Changing a minibinder for a GNAT family acetyltransferase

The target is an acetyltransferase (GNAT) family protein from Thermodesulfobacteriota, or possibly one domain of it.

Target sequence: MNFDPSGSQPACQIILATLSEVDRAFSDLKRDMNPDFVHVFLDKMQRYATKPDRALFLARYQNVFIAFSTIIKSSPAPENSDKTTIQLFKNYASVTGLMVLPEFRNQGVASKIVERWEEWTYQNQLAGIWLVTRQMADWYQRCFHFSVHGSTIQHGVKKTILSKAL

Starting binder sequence: MKEILEKLKELAEYLASHPDSDPEVLKKELFKFFEFLKDQGVKVKVSPDQTLSELLMILLDALDKLGIDIDTFIDMFDFEDQ

In silico complex, binder last:
């Protein structure tokens, strides 16, 4: 096996990226990106590496970037959210992306990234984390103790709204 | 400007929610938005021969030139490969 399935250290390092890492990280990660949208993903990585209200996390294994994730201090609540949800999420961080290269999945890389989400959220004085997911709601609940907050439908696609108070 | 932002939000939500759709279907939605931009007096050069990736690059450039904060657009793109 080429990877440690327990996610034991020091198999990869999670770093808070600056712009200086983005081009190499994009080059390493684009093989798992939809080629029709690679420019959108590159722009997203660049903006999350440079703006103060957000963060780009990168996972590095043996000088290769194998995962990235994006988090932002405040994002508008999902369309048609009630007033309670809108008010609650003003004080939450929002996760807007998580990608782990296929051969590194289910090896604890995402767990290390989730720890960095929580650390970053705490350090920024935010009360919790919310996200939407099309197909990974059970994984977030089972592995990381997120709770179902609700659901939304966007252009015929059902998504689950998850949250975790910290 | 408000109407441009509303239609952009609808486009972004559509594209981000249907990333695996036939690129030609997604291009049709982009052309609808580019026609709307042209109706608003925005000068854009697009053609049916361009790929979805090329059209998205043109869109991002056009939004930047309009002074639109493209963070709203790019933040709607969800990637969930863990």
């Amino acid at each position: 096996m080429n990877f440690d399935p327990s996610g034991s250290q020091p198999a990869c390092q999670i770093i808070l990226a600056t712009l200086s890492e983005v081009d190499r990280a994009f080059s390493d990660l684009k093989r798992d990106m939809n080629p029709d949208f690679v420019h959108v993903f590159l722009d997203k990585m660049q903006r999350y590496a440079t703006k103060p209200d957000r963060a780009l996390f990168l996972a590095r294994y043996q000088n290769v970037f194998i995962a990235f994730s994006t988090i932002i201090k405040s994002s508008p609540a999902p369309e048609n959210s009630d007033k309670t949800t809108i008010q609650l999420f003003k004080n939450y961080a929002s996760v807007t992306g998580l990608m782990v290269l296929p051969e590194f999945r289910n090896q604890g890389v995402a767990s290390k990234i989730v720890e960095r989400w929580e650390e970053w959220t705490y350090q920024n004085q935010l009360a919790g984390i919310w996200l939407v997911t099309r197909q990974m709601a059970d994984w977030y609940q089972r592995c990381f103790h997120f709770s179902v907050h609700g659901s939304t439908i966007q252009h015929g696609v059902k998504k689950t709204i998850l949250s975790k108070a910290l | 400007m408000k109407e441009i932002l509303e239609k952009l939000k609808e486009l972004a939500e559509y594209l981000a929610s249907h990333p695996d759709s036939d690129p030609e279907v997604l291009k049709k939605e982009l052309f609808k938005f580019f026609e709307f931009l042209k109706d608003q007096g925005v000068k854009v050069k697009v053609s049916p021969d361009q790929t979805l990736s090329e059209l998205l690059m043109i869109l991002l450039d056009a939004l930047d030139k309009l002074g639109i904060d493209i963070d709203t657009f790019i933040d709607m793109f969800d990637f969930e490969d863990q």

Every structure and binding outcome here comes from prediction, and nothing has been measured.

What happens with D71→E and D78→T? In the binder's fourth helix, D71 forms salt bridges with the target's R47, K51 and R54, while D78, in the tail, only grazes target T96 and V132.

Result: The variant is predicted to bind more weakly, so the start remains the working design. The binder shifts, E71 pairs only with R54, and T78 meets target V40, F41 and K44. The lost charge pairs may matter, but either change could be responsible.

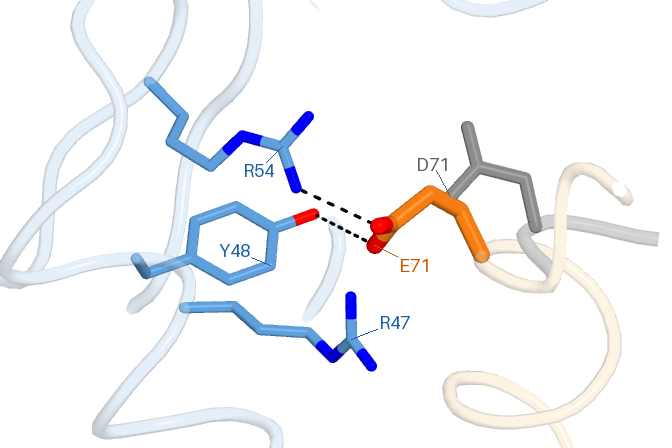
D71→E near target R47, Y48 and R54, with the old side chain gray, the new one orange and target residues blue. In every panel, a dashed line is a polar contact in that particular model; only those that persist from model to model count as bonds in the text.

How about L52→K with D81→N? Binder L52, in the third helix, rests on target D36 and F37. The tail's D81 lies close to the like-charged target D32, touches M99 and R105, and makes backbone hydrogen bonds with L98 and V100.

Result: This pair comes out far behind in the prediction, with no reliable placement on the target. A charged lysine may sit poorly against aromatic F37, though the changes are not tested separately.

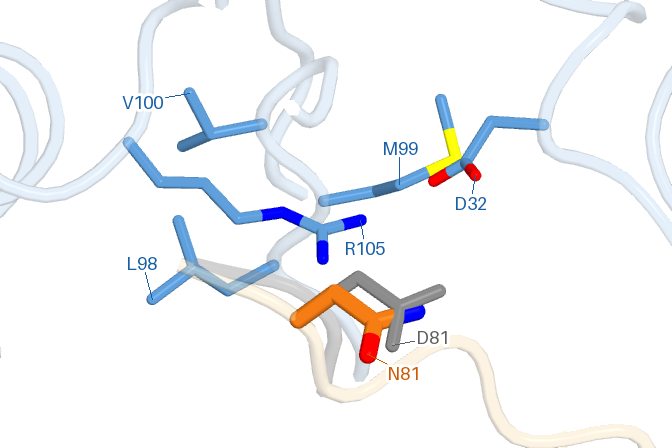
D81→N with target D32, L98, M99, V100 and R105.

What does D81→F do alone, replacing that acid beside target D32 with an aromatic ring?

Result: Predicted binding is about the same, and the change is not kept. F81 still touches target M99 and R105 and bonds to the V100 backbone, but loses the L98 bond. Relief from charge repulsion may offset that loss.

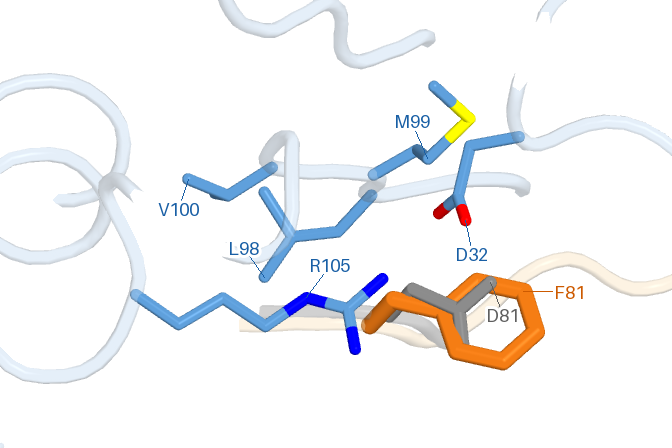
D81→F beside target D32, L98, M99, V100 and R105.

What follows from L52→H and F79→M? Binder L52 contacts target D36 and F37. The tail's F79 nestles among target F41, K44, F68, G97, L98 and M99, and pairs its backbone with L98.

Result: The variant is predicted to bind far more weakly, and its position is uncertain. Flexible methionine may fill the aromatic pocket less well, or polar histidine may suit F37 poorly.

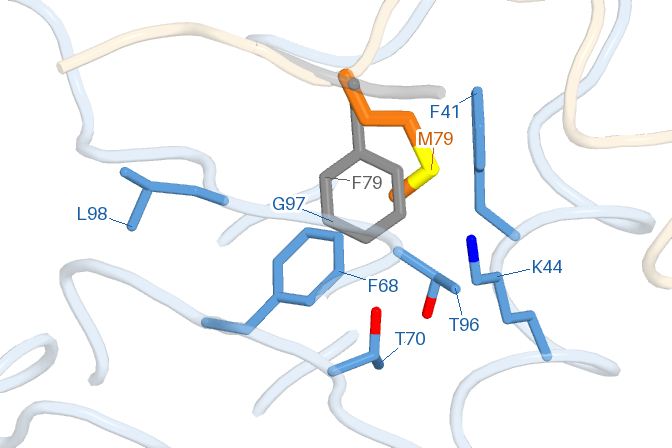
F79→M among target F41, K44, F68, G97 and L98.

What about Y14→T and P19→L? Binder Y14, in the first helix, lies against target H155 and hydrogen-bonds to it through the backbone. In the following loop, P19's backbone bonds to target N34.

Result: The pair falls behind in the prediction, and no dependable arrangement emerges. Threonine offers less surface than tyrosine, and leucine lacks proline's rigidity, so either could loosen this region.

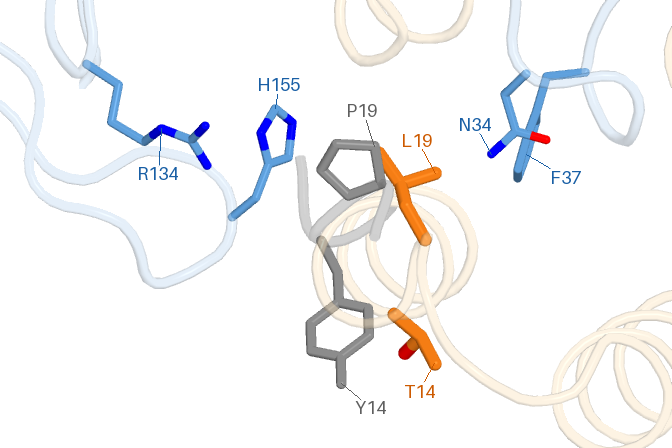
P19→L and Y14→T with target N34, F37, R134 and H155.

How do S53→D and T72→R fare? Binder S53, in the third helix, touches target D36, while T72, in the fourth, has no consistent partner.

Result: This variant is predicted to bind far more tightly and becomes the working design. D53 hydrogen-bonds to the backbone of target D36, V38 and H39, and to the H39 side chain. R72 reaches target P76. Aspartate is well suited to accepting bonds from exposed backbone NH groups where a helix begins, which probably helps here, although R72 may contribute too.

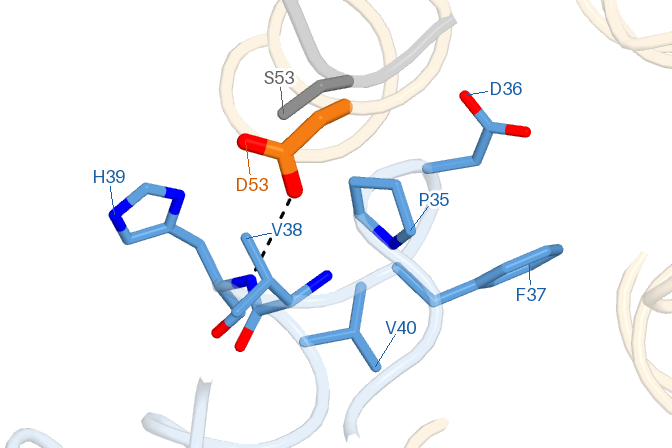
S53→D beside the target stretch from P35 to V40.

What comes of H18→N with L56→D? The binder's loop residue H18 bonds to the backbone of target H155 and touches H155 and V157. L56, in the third helix, covers target F37 and V40.

Result: The variant drops far behind in the prediction and finds no convincing position. Burying a charge against a hydrophobic patch is a likely cost, though losing the histidine may also count.

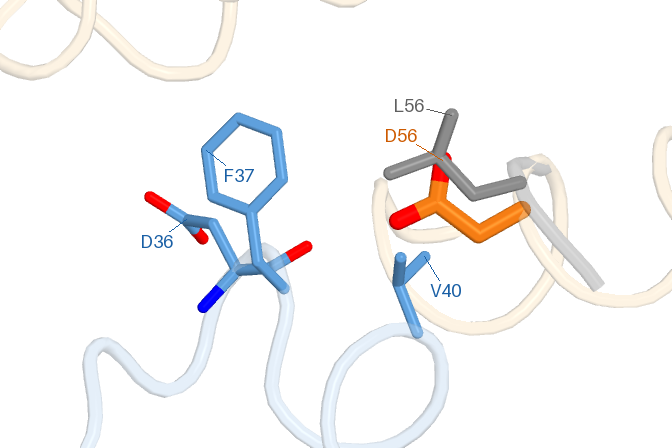
L56→D near target D36, F37 and V40.

What if D71→T is the only change? This binder aspartate still pairs with target R47, K51 and R54.

Result: Predicted binding is far weaker, and the complex cannot be modelled with confidence. Neutral threonine cannot form salt bridges, which suggests that this basic patch needs an acidic partner.

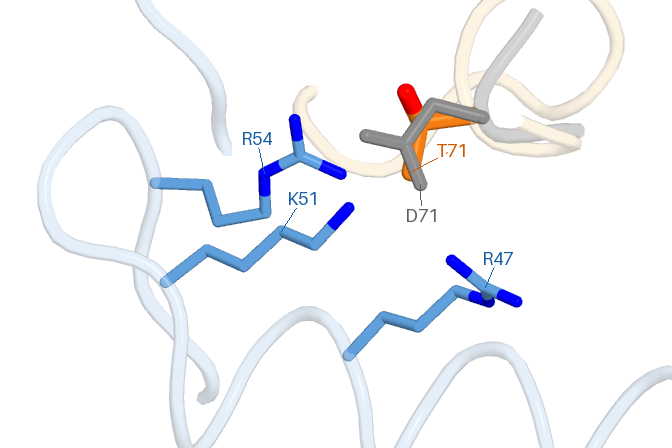
D71→T facing target R47, K51 and R54.

And H18→S together with D71→E? Binder H18 contacts target H155 and V157, and D71 faces the same basic patch.

Result: These changes come out far behind in the prediction. S18 has no lasting contact, whereas E71 this time keeps the salt bridges to target R47, K51 and R54. That casts suspicion on the loss of H18, but both variants carrying E71 trail, so the longer acid is not cleared.

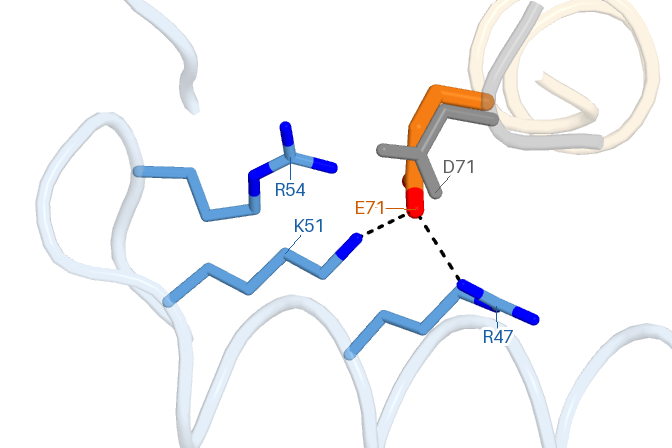
D71→E with target R47, K51 and R54.

What do D53→F and F77→Y bring? Binder D53 hydrogen-bonds along target D36, V38 and H39. The tail's F77 sits on target F37 and V40, with a backbone bond to K44.

Result: The variant is predicted to bind far more weakly. The binder moves, F53 merely leans on H39, and Y77 ends up against target V132. Phenylalanine cannot reproduce aspartate's side-chain bonds, and tyrosine's hydroxyl may not suit the hydrophobic patch.

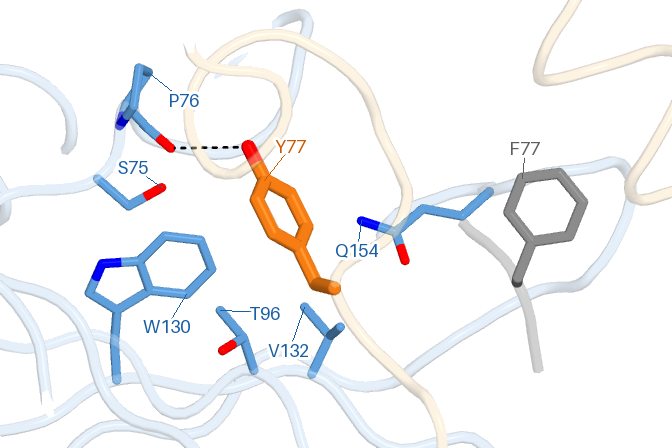
F77→Y near target S75, P76, T96, W130, V132 and Q154.

What happens when the tail takes D78→K and D81→N? Binder D78 only brushes target K44, T96, G97 and V132, and in the current working design D81 has no steady partner.

Result: The pair comes out ahead in the prediction, and both changes join the working design. K78 rests on target T96. N81 hydrogen-bonds to target D32, pairs its backbone with L98 and touches M99 and R105. An amide can donate a bond to D32 where an acid is repelled, a plausible benefit, though K78 may share the credit. It also points to L52→K as the likelier problem in the earlier variant containing N81.

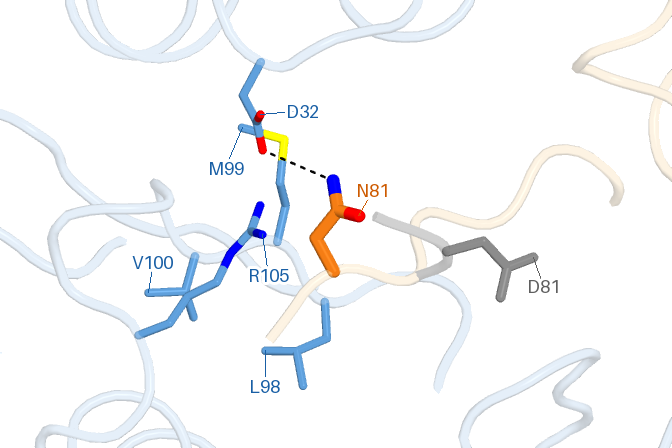
D81→N beside target D32, L98, M99, V100 and R105.

What does D53→G do by itself, removing the binder side chain that lies along target D36, V38 and H39?

Result: Binding is predicted to be far weaker. G53 hardly reaches D36, and the hydrogen bonds disappear. This single change supports D53 as an anchor, although glycine's flexibility may also unsettle the helix.

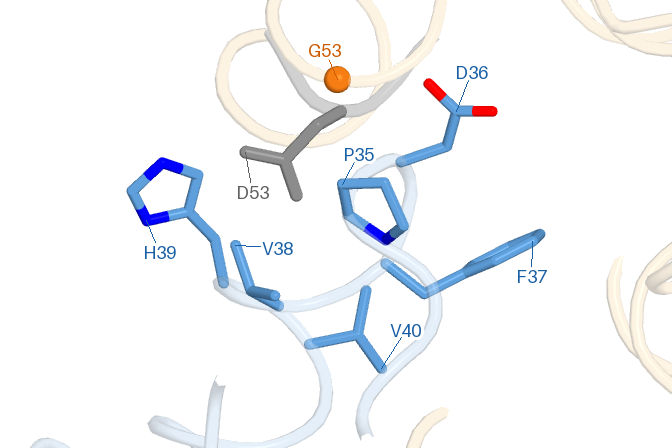
D53→G beside target residues P35 to V40.

How about D75→S and E80→D? Binder D75, in the fourth helix, hydrogen-bonds to target Y48. The tail's E80 bonds to target T133 and the backbone of R134.

Result: The prediction puts this variant behind. S75 keeps the Y48 bond. D80 keeps T133 and touches target M136 and Y140, but loses R134. The shorter acid may lack the reach, though the serine could also be a cost.

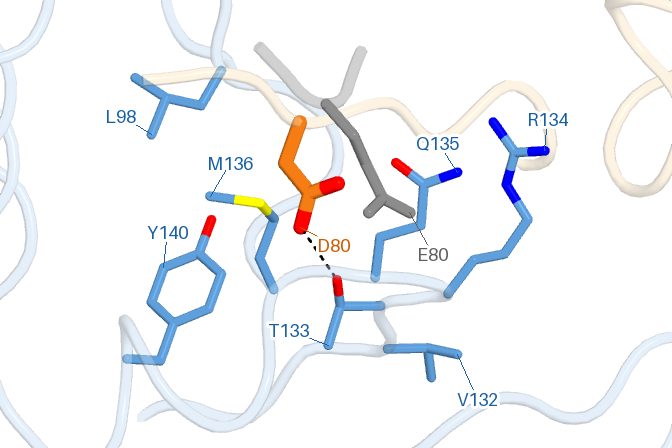
E80→D among target T133, R134, M136 and Y140.

What about L52→V, a smaller hydrophobic side chain where the binder meets target D36 and F37?

Result: The variant is predicted to bind more tightly and becomes the working design. V52 touches only D36, while binder L15 and P19 now reach F37, and binder S17 bonds to the backbone of target Q154. Trimming the side chain may let its neighbors settle around F37, without the polarity of the lysine or histidine tried earlier.

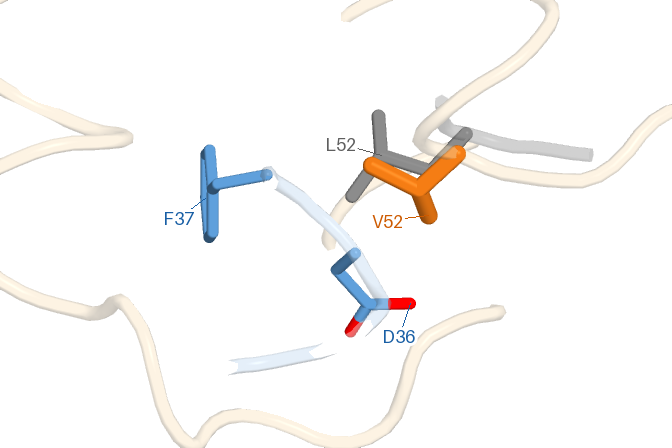
L52→V next to target D36 and F37.

What is the effect of D75→L, which puts a hydrophobic side chain in place of the binder's partner for target Y48?

Result: It comes out behind in the prediction. L75 touches target W130 instead, and that contact apparently does not make up for losing the hydrogen bond or the charge.

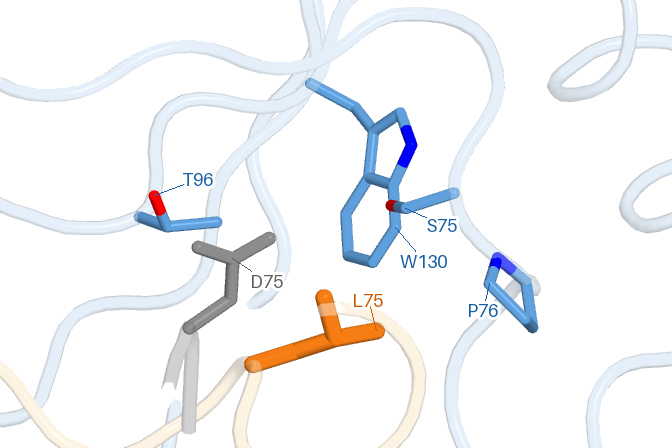
D75→L near target S75, P76, T96 and W130.

How does L15→S fare? This leucine in the binder's first helix now lies against target F37.

Result: Predicted binding is far weaker. S15 still touches F37, but binder P19 leaves it, H18 loses its bond to target H155, and K78 leaves target T96. The leucine's bulk probably supports the binder's own packing as well as the interface.

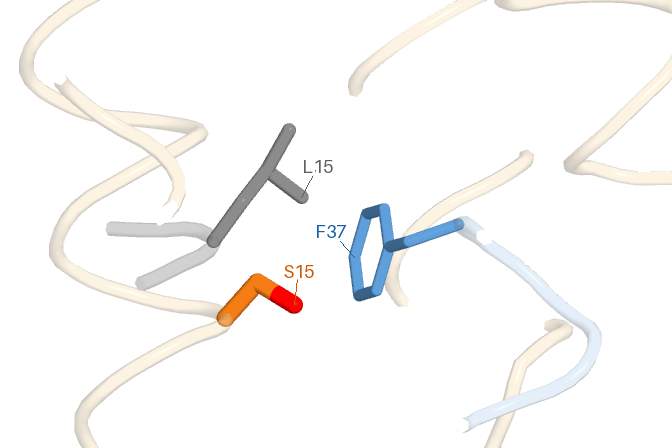
L15→S beside target F37.

What about I70→S in the fourth helix, where the binder's isoleucine leans on target R47?

Result: The prediction is essentially unchanged, and the working design keeps I70. S70 hydrogen-bonds to R47, so a polar contact seems able to stand in for a hydrophobic one here.

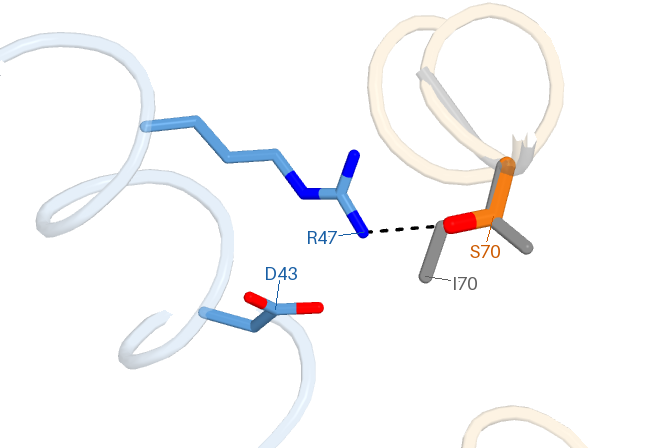
I70→S near target D43 and R47.

What happens with L26→V and E80→A? Binder L26, in the second helix, touches target F37, and E80 bonds to target T133 and the R134 backbone.

Result: The variant lands far behind in the prediction. V26 loses steady contact, A80 only skims target M136, and binder F79 loses its backbone bond to target L98. Both side chains may be too short, and their effects cannot be separated.

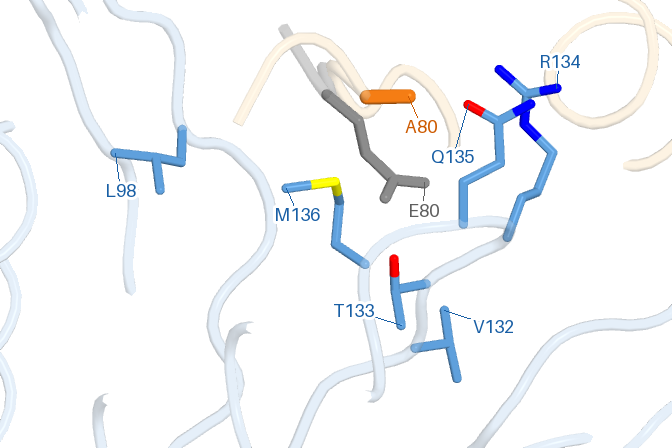
E80→A near target L98, T133, R134 and M136.

The best design overall carries L52→V, S53→D, T72→R, D78→K and D81→N. It has a confidently modelled interface and is predicted to bind far more tightly than the start.

Final binder sequence: MKEILEKLKELAEYLASHPDSDPEVLKKELFKFFEFLKDQGVKVKVSPDQTVDELLMILLDALDKLGIDIDRFIDMFKFENQ

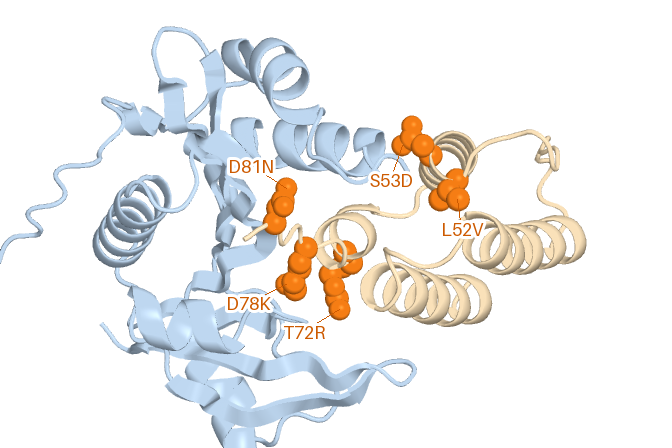
The whole final complex, with the target pale blue, the binder pale orange and side chains that differ from the start as orange spheres.

So what does this target want from a binder? The predictions favor aspartate at binder position 53, bonding along target D36, V38 and H39, and aspartate at 71, facing target R47, K51 and R54. They favor hydrophobic cover for target F37 and V40 from binder L15, P19, L26, L56 and F77, with a compact valine at 52. Binder D75 suits target Y48, while position 70 accepts isoleucine or serine.

With less certainty, because these positions were mostly changed in pairs, the predictions favor binder Y14 and H18 against target H155, and R72 in the fourth helix. In the tail they favor K78 on target T96, aromatic F79 against target F41 and F68, full-length E80 reaching target T133 and R134, and neutral N81 beside target D32.

The predictions argue against removing the acid at binder position 53 or 71, putting serine at 15, or putting leucine at 75. More tentatively, they also disfavor charged or polar side chains at 52 and 56, and shorter ones at 18, 26 and 80.